# Mutating a minibinder against RNA 2'-phosphotransferase

The target was RNA 2'-phosphotransferase from Pectinidae.

Target sequence: MESLSRAMVHYLRHDPNAPLDDAASVSVNHILEIFNINRDTLDTIINLPTDKQRLFLSPCHNFIRAASGHSNPVRLHLLGSPITNPSSVKNGTHGTSKKALPIIQKEGLQKMNRQYIHFAKNKTCLKKGSDVIITLDVPKYLRAGMKLYRLDNGNIAASGNRDNLIKPVYFKCVTIR

Starting binder: QRFNEEEKESARDREAFFEVKIRMSKERLRELARLMRSSGGEDREEYFREYVDTAEGLAARQENFKVFLAYVAERQ

Predicted structure:
């Protein structure tokens, strides 16, 4: 029970894949699915005796959040392990649409509604239906001083430059389908 | 260099997350193996695809756990 409580707090505070709303909350159903538990187990975990309450339900009891301590862009080292060796990245690929490509080539690849720019660990892990595949030039990206992190699922989080984007000069290739 | 008390607590939370998700992945792999043995056709192929994806994710998570534990050990 304590391990599940700690795991949930980590997920809610720091996991880049957590679909937080504007209140830094996710639905209860989402947390039940992610941890493969039922509502009674969740209620037990929330009510564990602790010095400080770390998990909070919304007033409607349909949403859950962690206490403060959430990640911000400057704390990417808490989201995953730093990638310093370019050879450890087999193929960093980003799937997108033909509509988005001209904007990306003009302005760069941006984080959108996430805390990072997402790259799949290989081509087989790309989102279905992607029209365009962008492969990151990992050696060039790292030499420029930009950071990459390997996430717990093997995918890659990129901080980009100080404007939180990756300019097209760092794309190894762009493949249109 | 060394973790403060907030960082130590966050490290314990993250360690717990790794342990929970690794355990869940191992349990899912065992369940998928069973489902594949008791199914055929399209259902079996869907289970197999999930098995491969889950196994790859588990291996990546285990490697990241190893790196994380080394990172924590240097800062204790």
């Amino acid at each position: 029970m304590e391990s599940l409580s700690r795991a949930m707090v980590h997920y809610l505070r720091h996991d880049p894949n957590a679909p937080l709303d504007d209140a830094a909350s996710v639905s209860v159903n989402h947390i039940l699915e992610i941890f493969n538990i039922n509502r009674d187990t969740l209620d037990t975990i929330i009510n564990l005796p602790t010095d400080k309450q770390r998990l909070f339900l919304s007033p409607c009891h349909n949403f859950i959040r962690a206490a403060s301590g959430h990640s911000n862009p400057v704390r990417l080292h808490l989201l995953g392990s730093p990638i310093t060796n370019p050879s450890s990245v087999k193929n960093g690929t980003h799937g997108t649409s033909k509509k988005a490509l001209p904007i990306i080539q003009k302005e760069g690849l941006q984080k959108m509604n996430r805390q990072y720019i997402h790259f799949a660990k290989n081509k087989t892990c790309l989102k279905k239906g992607s029209d365009v595949i962008i492969t990151l030039d990992v050696p060039k990206y790292l030499r420029a001083g930009m950071k990459l992190y390997r996430l717990d699922n093997g995918n890659i989080a990129a901080s980009g430059n100080r404007d939180n984007l990756i300019k097209p000069v760092y794309f190894k290739c762009v493949t249109i389908r | 260099q060394r973790f403060n008390e907030e960082e130590k607590e966050s490290a314990r939370d993250r360690e717990a997350f790794f342990e929970v998700k690794i355990r869940m992945s191992k349990e899912r792999l065992r369940e998928l193996a069973r489902l594949m043995r008791s199914s055929g056709g399209e259902d079996r192929e869907e289970y197999f695809r999930e098995y491969v994806d889950t196994a790859e994710g588990l291996a990546a998570r285990q490697e990241n756990f190893k790196v994380f534990l080394a990172y924590v050990a240097e800062r204790q």

All structures and binding effects here were computed, and would need experiments to confirm them.

## Candidate 1: D13E, F18P, N64A

These binder mutations were predicted to destabilize the complex severely. No reliable binding mode emerged. D13 had formed salt bridges with target R6 and R54, and N64 had hydrogen-bonded to the target backbone at R150 and L151. Alanine lacks that bonding ability, and proline at 18 may have disrupted the first helix.

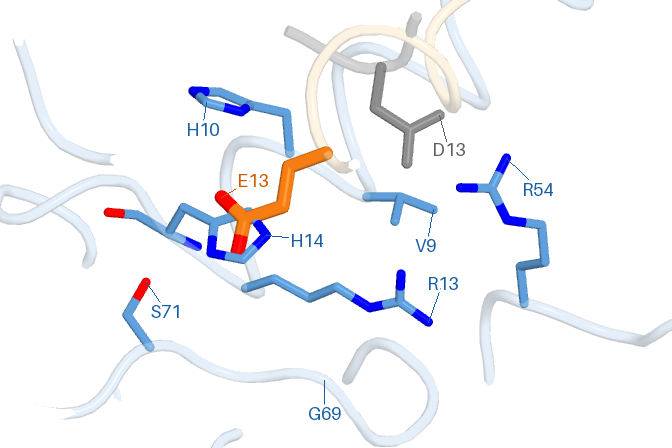
D13E overlaid on the earlier pose near target H10, R13 and R54, with the old side chain gray, the new orange and target residues blue. Throughout, dashed lines are the polar contacts of just the one model drawn; only those that persist from model to model count as bonds in the text.

## Candidate 2: F18A, G57N, A60I

This set was predicted to bind far better, and all three mutations entered the current lead. On the second helix, A60 had only grazed the target, whereas I60 rested against its R150 and D152. A18 gave up phenylalanine's contact with target D152, and N57 stayed peripheral. Isoleucine's added bulk plausibly helped, though it was not tested alone.

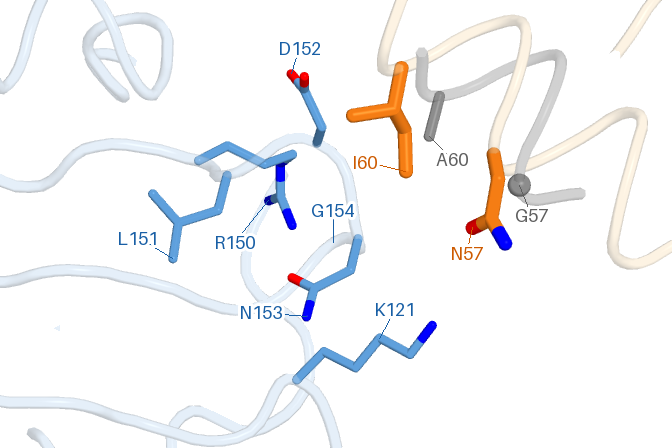
A60I and G57N with target K121, R150, D152 and N153.

## Candidate 3: E7I, R12Q, M24L

The calculation strongly disfavored this trio. M24 had touched target F35 and N36, while E7 had no stable partner. R12Q removed a likely repulsion with target R6, but without a dependable pose the loss went unexplained.

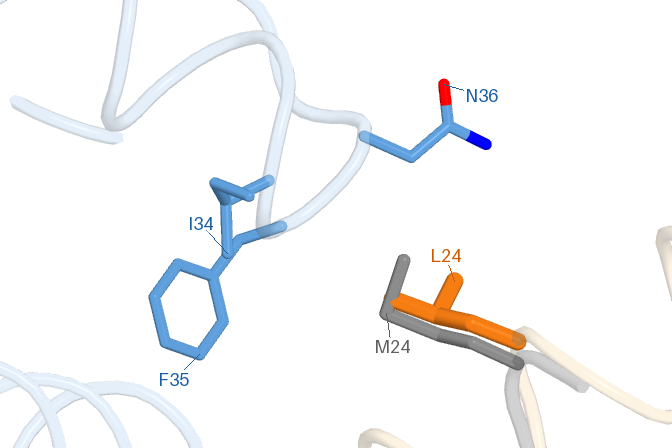
M24L with target I34, F35 and N36.

## Candidate 4: S10E, R14Q, Y71E

These changes were computed to be highly unfavorable. The binder shifted, with E10 forming salt bridges to target R13 and R114. Binder R14 had paired with target D152 and hydrogen-bonded to the L78 backbone; neutral, shorter Q14 touched only H10. E71 lost tyrosine's contact with target H77. The new pairings apparently could not offset these losses.

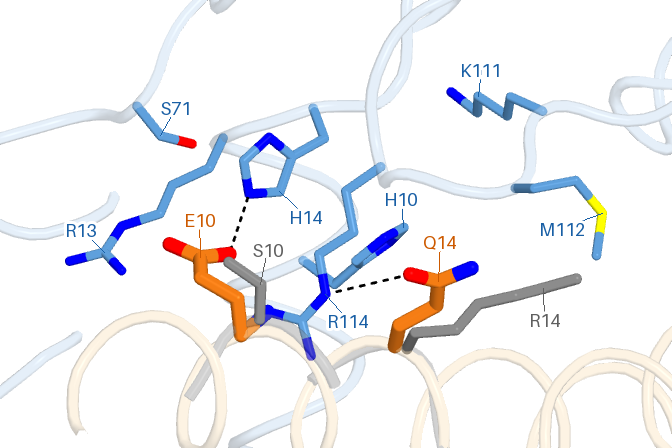
R14Q and S10E near target H10, R13 and R114, with the old binder overlaid on the new pose.

## Candidate 5: A16P, R61A, Y71R

Much worse binding was predicted, with no trustworthy placement. A16 had sat against target S3 and R6, where proline could distort the binder's helix. R61A removed the charge that paired with target D152, and Y71R removed the ring beside target H77.

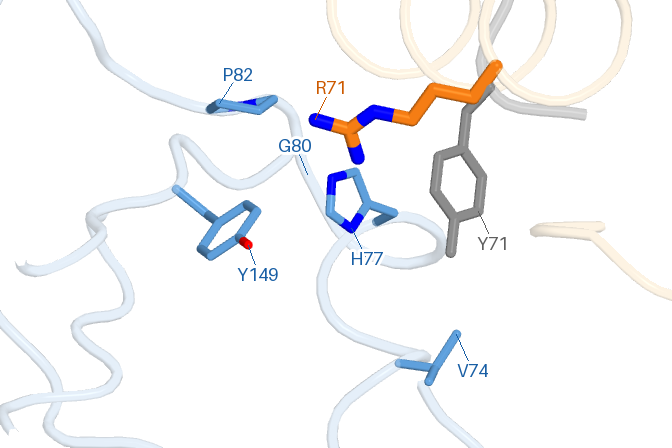
Y71R overlaid on the earlier pose near target V74, H77 and P82.

## Candidate 6: E7Y, E9A, R12L

This combination was predicted to be severely deleterious, and its pose was uncertain. E9 had formed a salt bridge with target R6, which R12 also touched. Losing two acids, including E9, may have hurt against this basic patch.

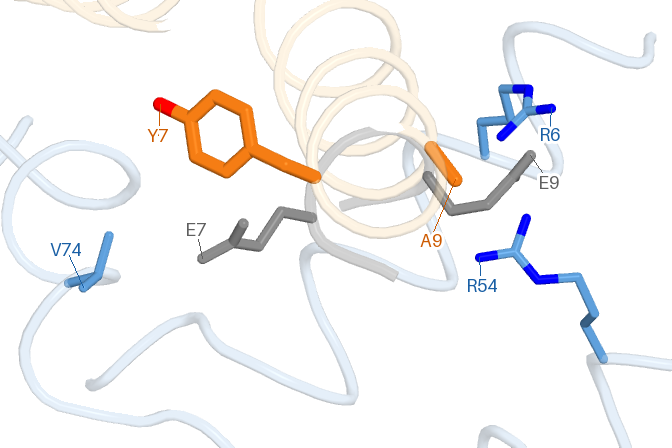
E7Y and E9A overlaid on the earlier pose near target R6, R54 and V74.

## Candidate 7: R14Y, M24T, V67L

The calculation disfavored these mutations by a wide margin. Y14 still touched target H10 and L78 but lost arginine's salt bridge and backbone hydrogen bond. Smaller T24 lost hold of target F35 and N36, and L67 only brushed S81. Binder K21 also lost its hydrogen bond to the target's I34 backbone.

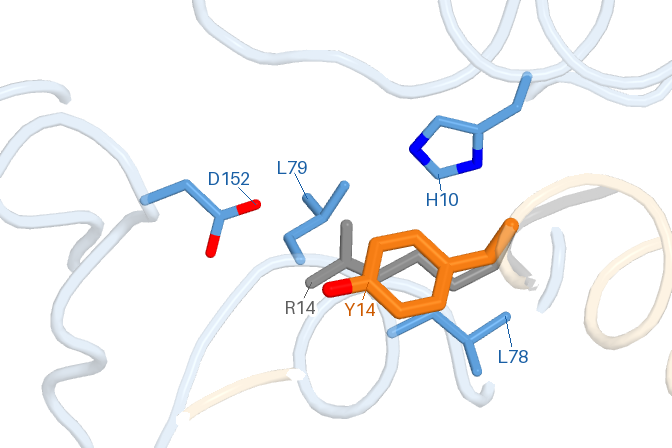
R14Y with target H10, L78, L79 and D152.

## Candidate 8: E6H, A16S, K21I

These substitutions were predicted to destabilize the complex greatly, leaving no credible pose. E6 had lacked a steady partner. Serine at 16 favors helices less than alanine, and isoleucine cannot supply K21's hydrogen bond to target I34; either might have contributed.

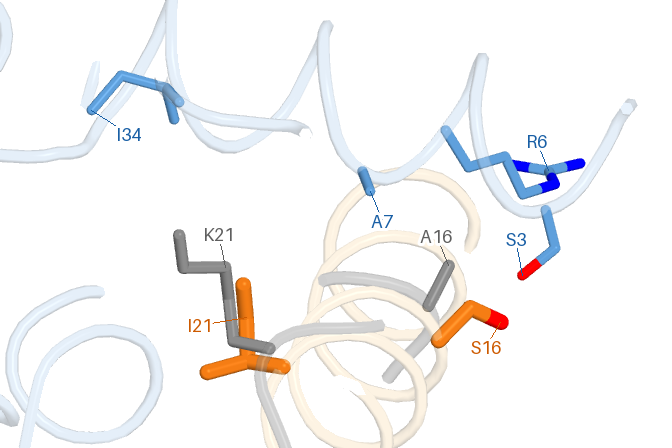
A16S and K21I overlaid on the earlier pose near target S3, R6, A7 and I34.

## Candidate 9: R14F, M24L, R61A

This candidate was predicted to bind worse. F14 lay against target H10, L78 and L79, and L24 retained F35 but not N36. Both binder salt bridges to target D152 vanished, along with the hydrogen bond from position 14 to L78. Extra hydrophobic contact seemed an inadequate replacement.

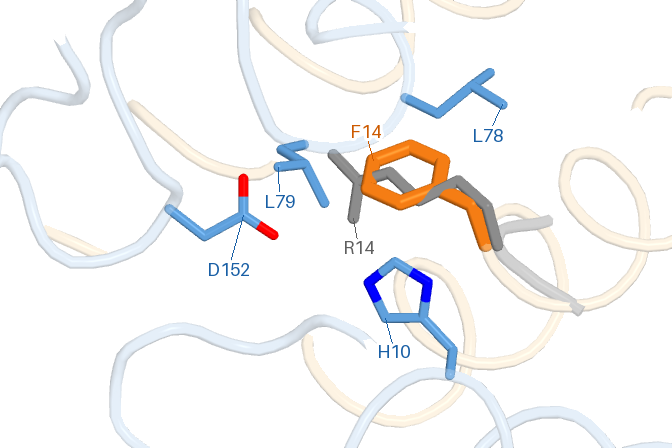
R14F with target H10, L78, L79 and D152.

## Candidate 10: R14K, M24L, N64D

The computed effect was strongly unfavorable. K14 kept the charge yet touched only target H10, suggesting that arginine's reach and branched tip mattered. N64 had hydrogen-bonded to target S81, D152 and the R150 backbone. D64 held none of these, perhaps repelled by D152, which also lost its salt bridge to binder R61.

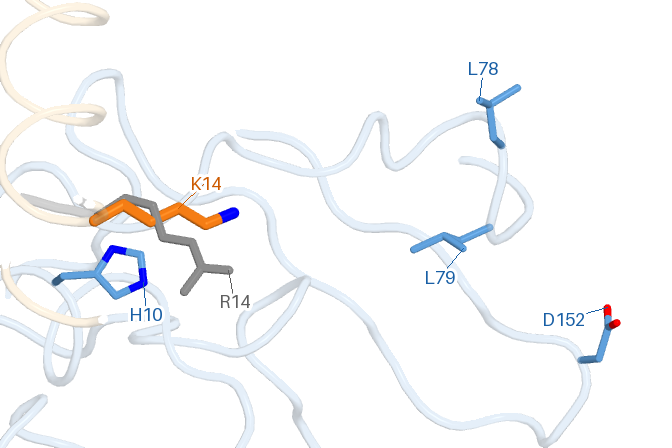
R14K with target H10, L78, L79 and D152.

## Candidate 11: R14K, V20I, F68M

Despite their conservative chemistry, these mutations were predicted to be highly deleterious. V20 had nestled among target L4, A7 and F35, and F68 against L78. The pose was unresolved, and the accompanying R14K prevented any verdict on either hydrophobic swap.

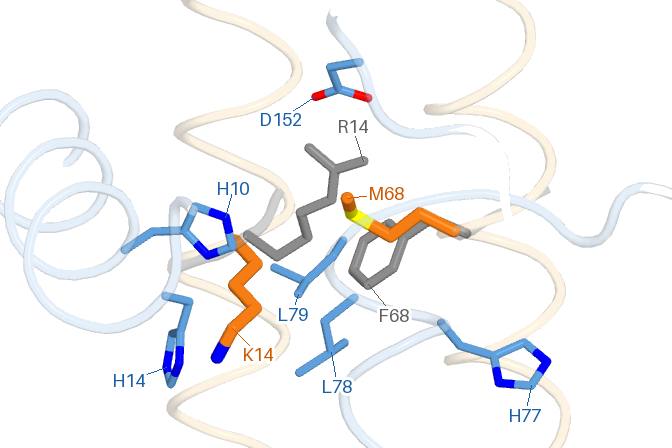
R14K and F68M overlaid on the earlier pose near target H10, L78 and D152.

## Candidate 12: E6K, S10A, I60A

Binding was predicted to be far worse. K6 and A10 only skimmed the target, and A60 lost isoleucine's contacts with target R150 and D152, consistent with a need for bulk there. The salt bridges from binder E9 to target R6 and from D13 to R54 also disappeared.

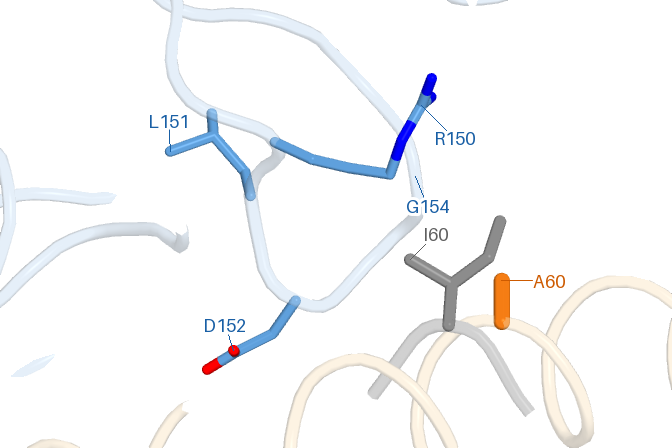
I60A with target R150, L151, D152 and G154.

## Candidate 13: R14K, N64L, Y71F

The calculation weighed heavily against this set and found no convincing pose. Leucine could not reproduce N64's hydrogen bonds, and lysine may again have failed to replace R14. F71 retained the ring that had met target H77, but its own effect was unknown.

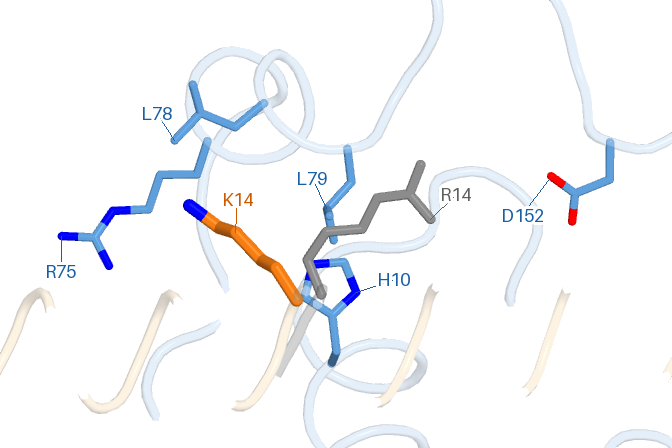
R14K with target H10, R75, L78 and D152.

## Candidate 14: E6A, E7Q, I60A

A large destabilization was predicted, with the binder's placement uncertain. Neither glutamate had held a steady contact, making I60's removal from target R150 and D152 a likely contributor. Reduced negative charge could also have mattered.

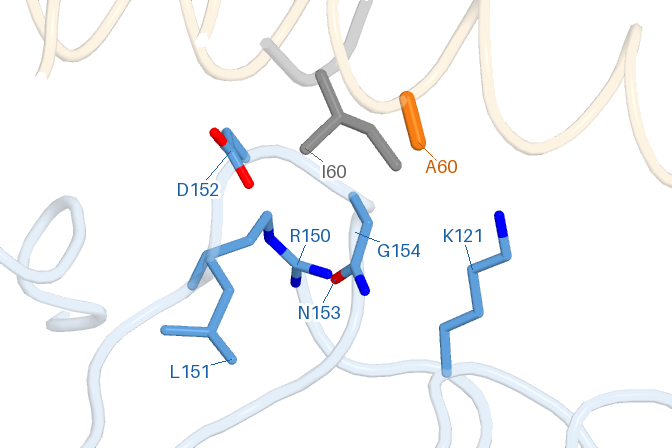
I60A with target R150, D152, N153 and G154.

## Candidate 15: K8R, S10D, R12W

These mutations were predicted to be beneficial, and all three joined the current lead. S10 had only grazed the target, whereas D10 hydrogen-bonded to its H14, formed a salt bridge with R75 and touched L78. W12 kept contact with target R6 without arginine's like charge. R8, like K8, had no stable partner. Better charge matching may explain the gain, although no mutation was isolated.

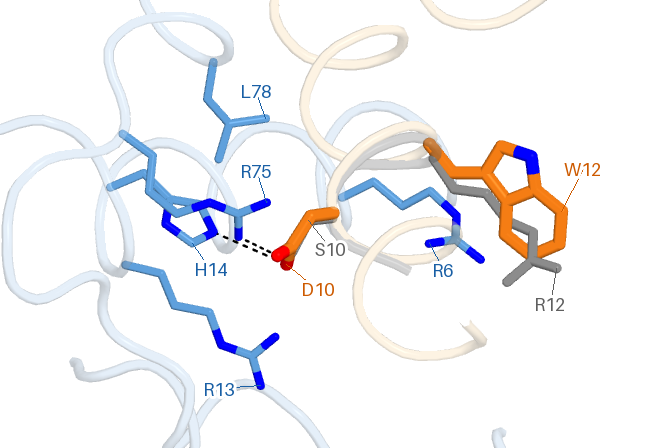
S10D and R12W with target R6, H14, R75 and L78.

## Candidate 16: R14I, I60E, V67Q

This trio was predicted to bind much worse. I14 touched target H10, L78 and L79 but lacked arginine's polar bonds. E60 lost isoleucine's contacts with target R150 and D152, possibly repelled by the latter, and Q67 made only glancing contact with S81.

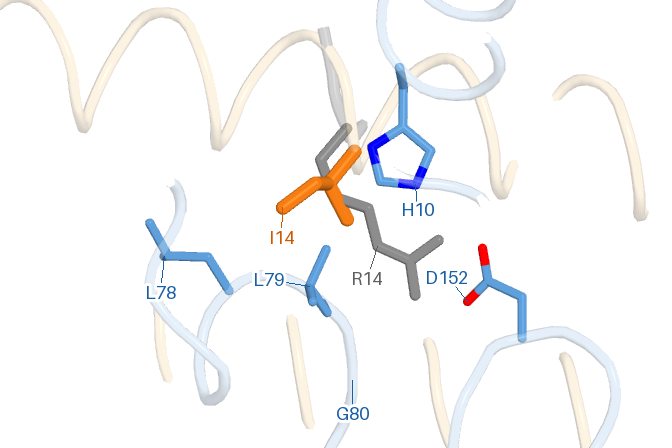
R14I with target H10, L78, L79 and D152.

## The final design

Candidate 15 was the best overall and was predicted to bind far better than the start, with a confidently modelled interface. It carried K8R, S10D, R12W, F18A, G57N and A60I.

Final binder: QRFNEEEREDAWDREAFAEVKIRMSKERLRELARLMRSSGGEDREEYFREYVDTAENLAIRQENFKVFLAYVAERQ

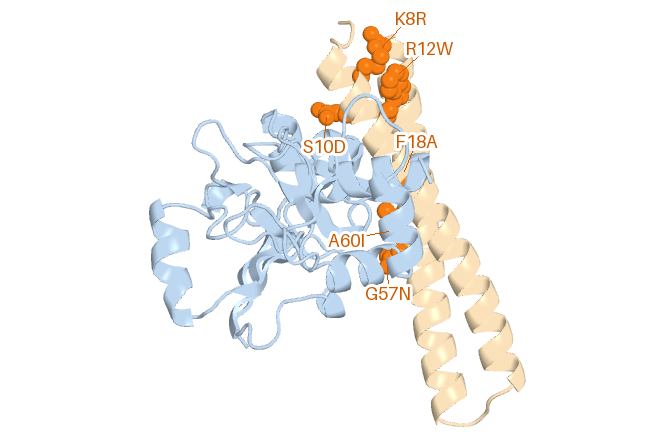
The final complex, with the target pale blue, the binder pale orange and mutated side chains as orange spheres.

## What this target wants

On the first helix, the predictions favored acids facing basic target residues: E9 and D13 toward R6 and R54, and D10 toward R75. They also favored W12 beside target R6, small A16, and hydrophobic F17, V20 and M24 around target F35, with K21 bonding to the I34 backbone. Binder R14 linked target L78 and D152, and every candidate replacing it fared worse, even with lysine.

On the second helix, they favored hydrophobic bulk at 60, R61 to pair with target D152, and N64 as a neutral hydrogen-bonding partner. V67, F68 and Y71 covered target S81, L78 and H77, respectively.

The calculations argued against helical prolines, acids at 60 or 64, and trading polar bonds for hydrophobic contact alone. Because mutations always came in groups, each single-position preference remained an inference.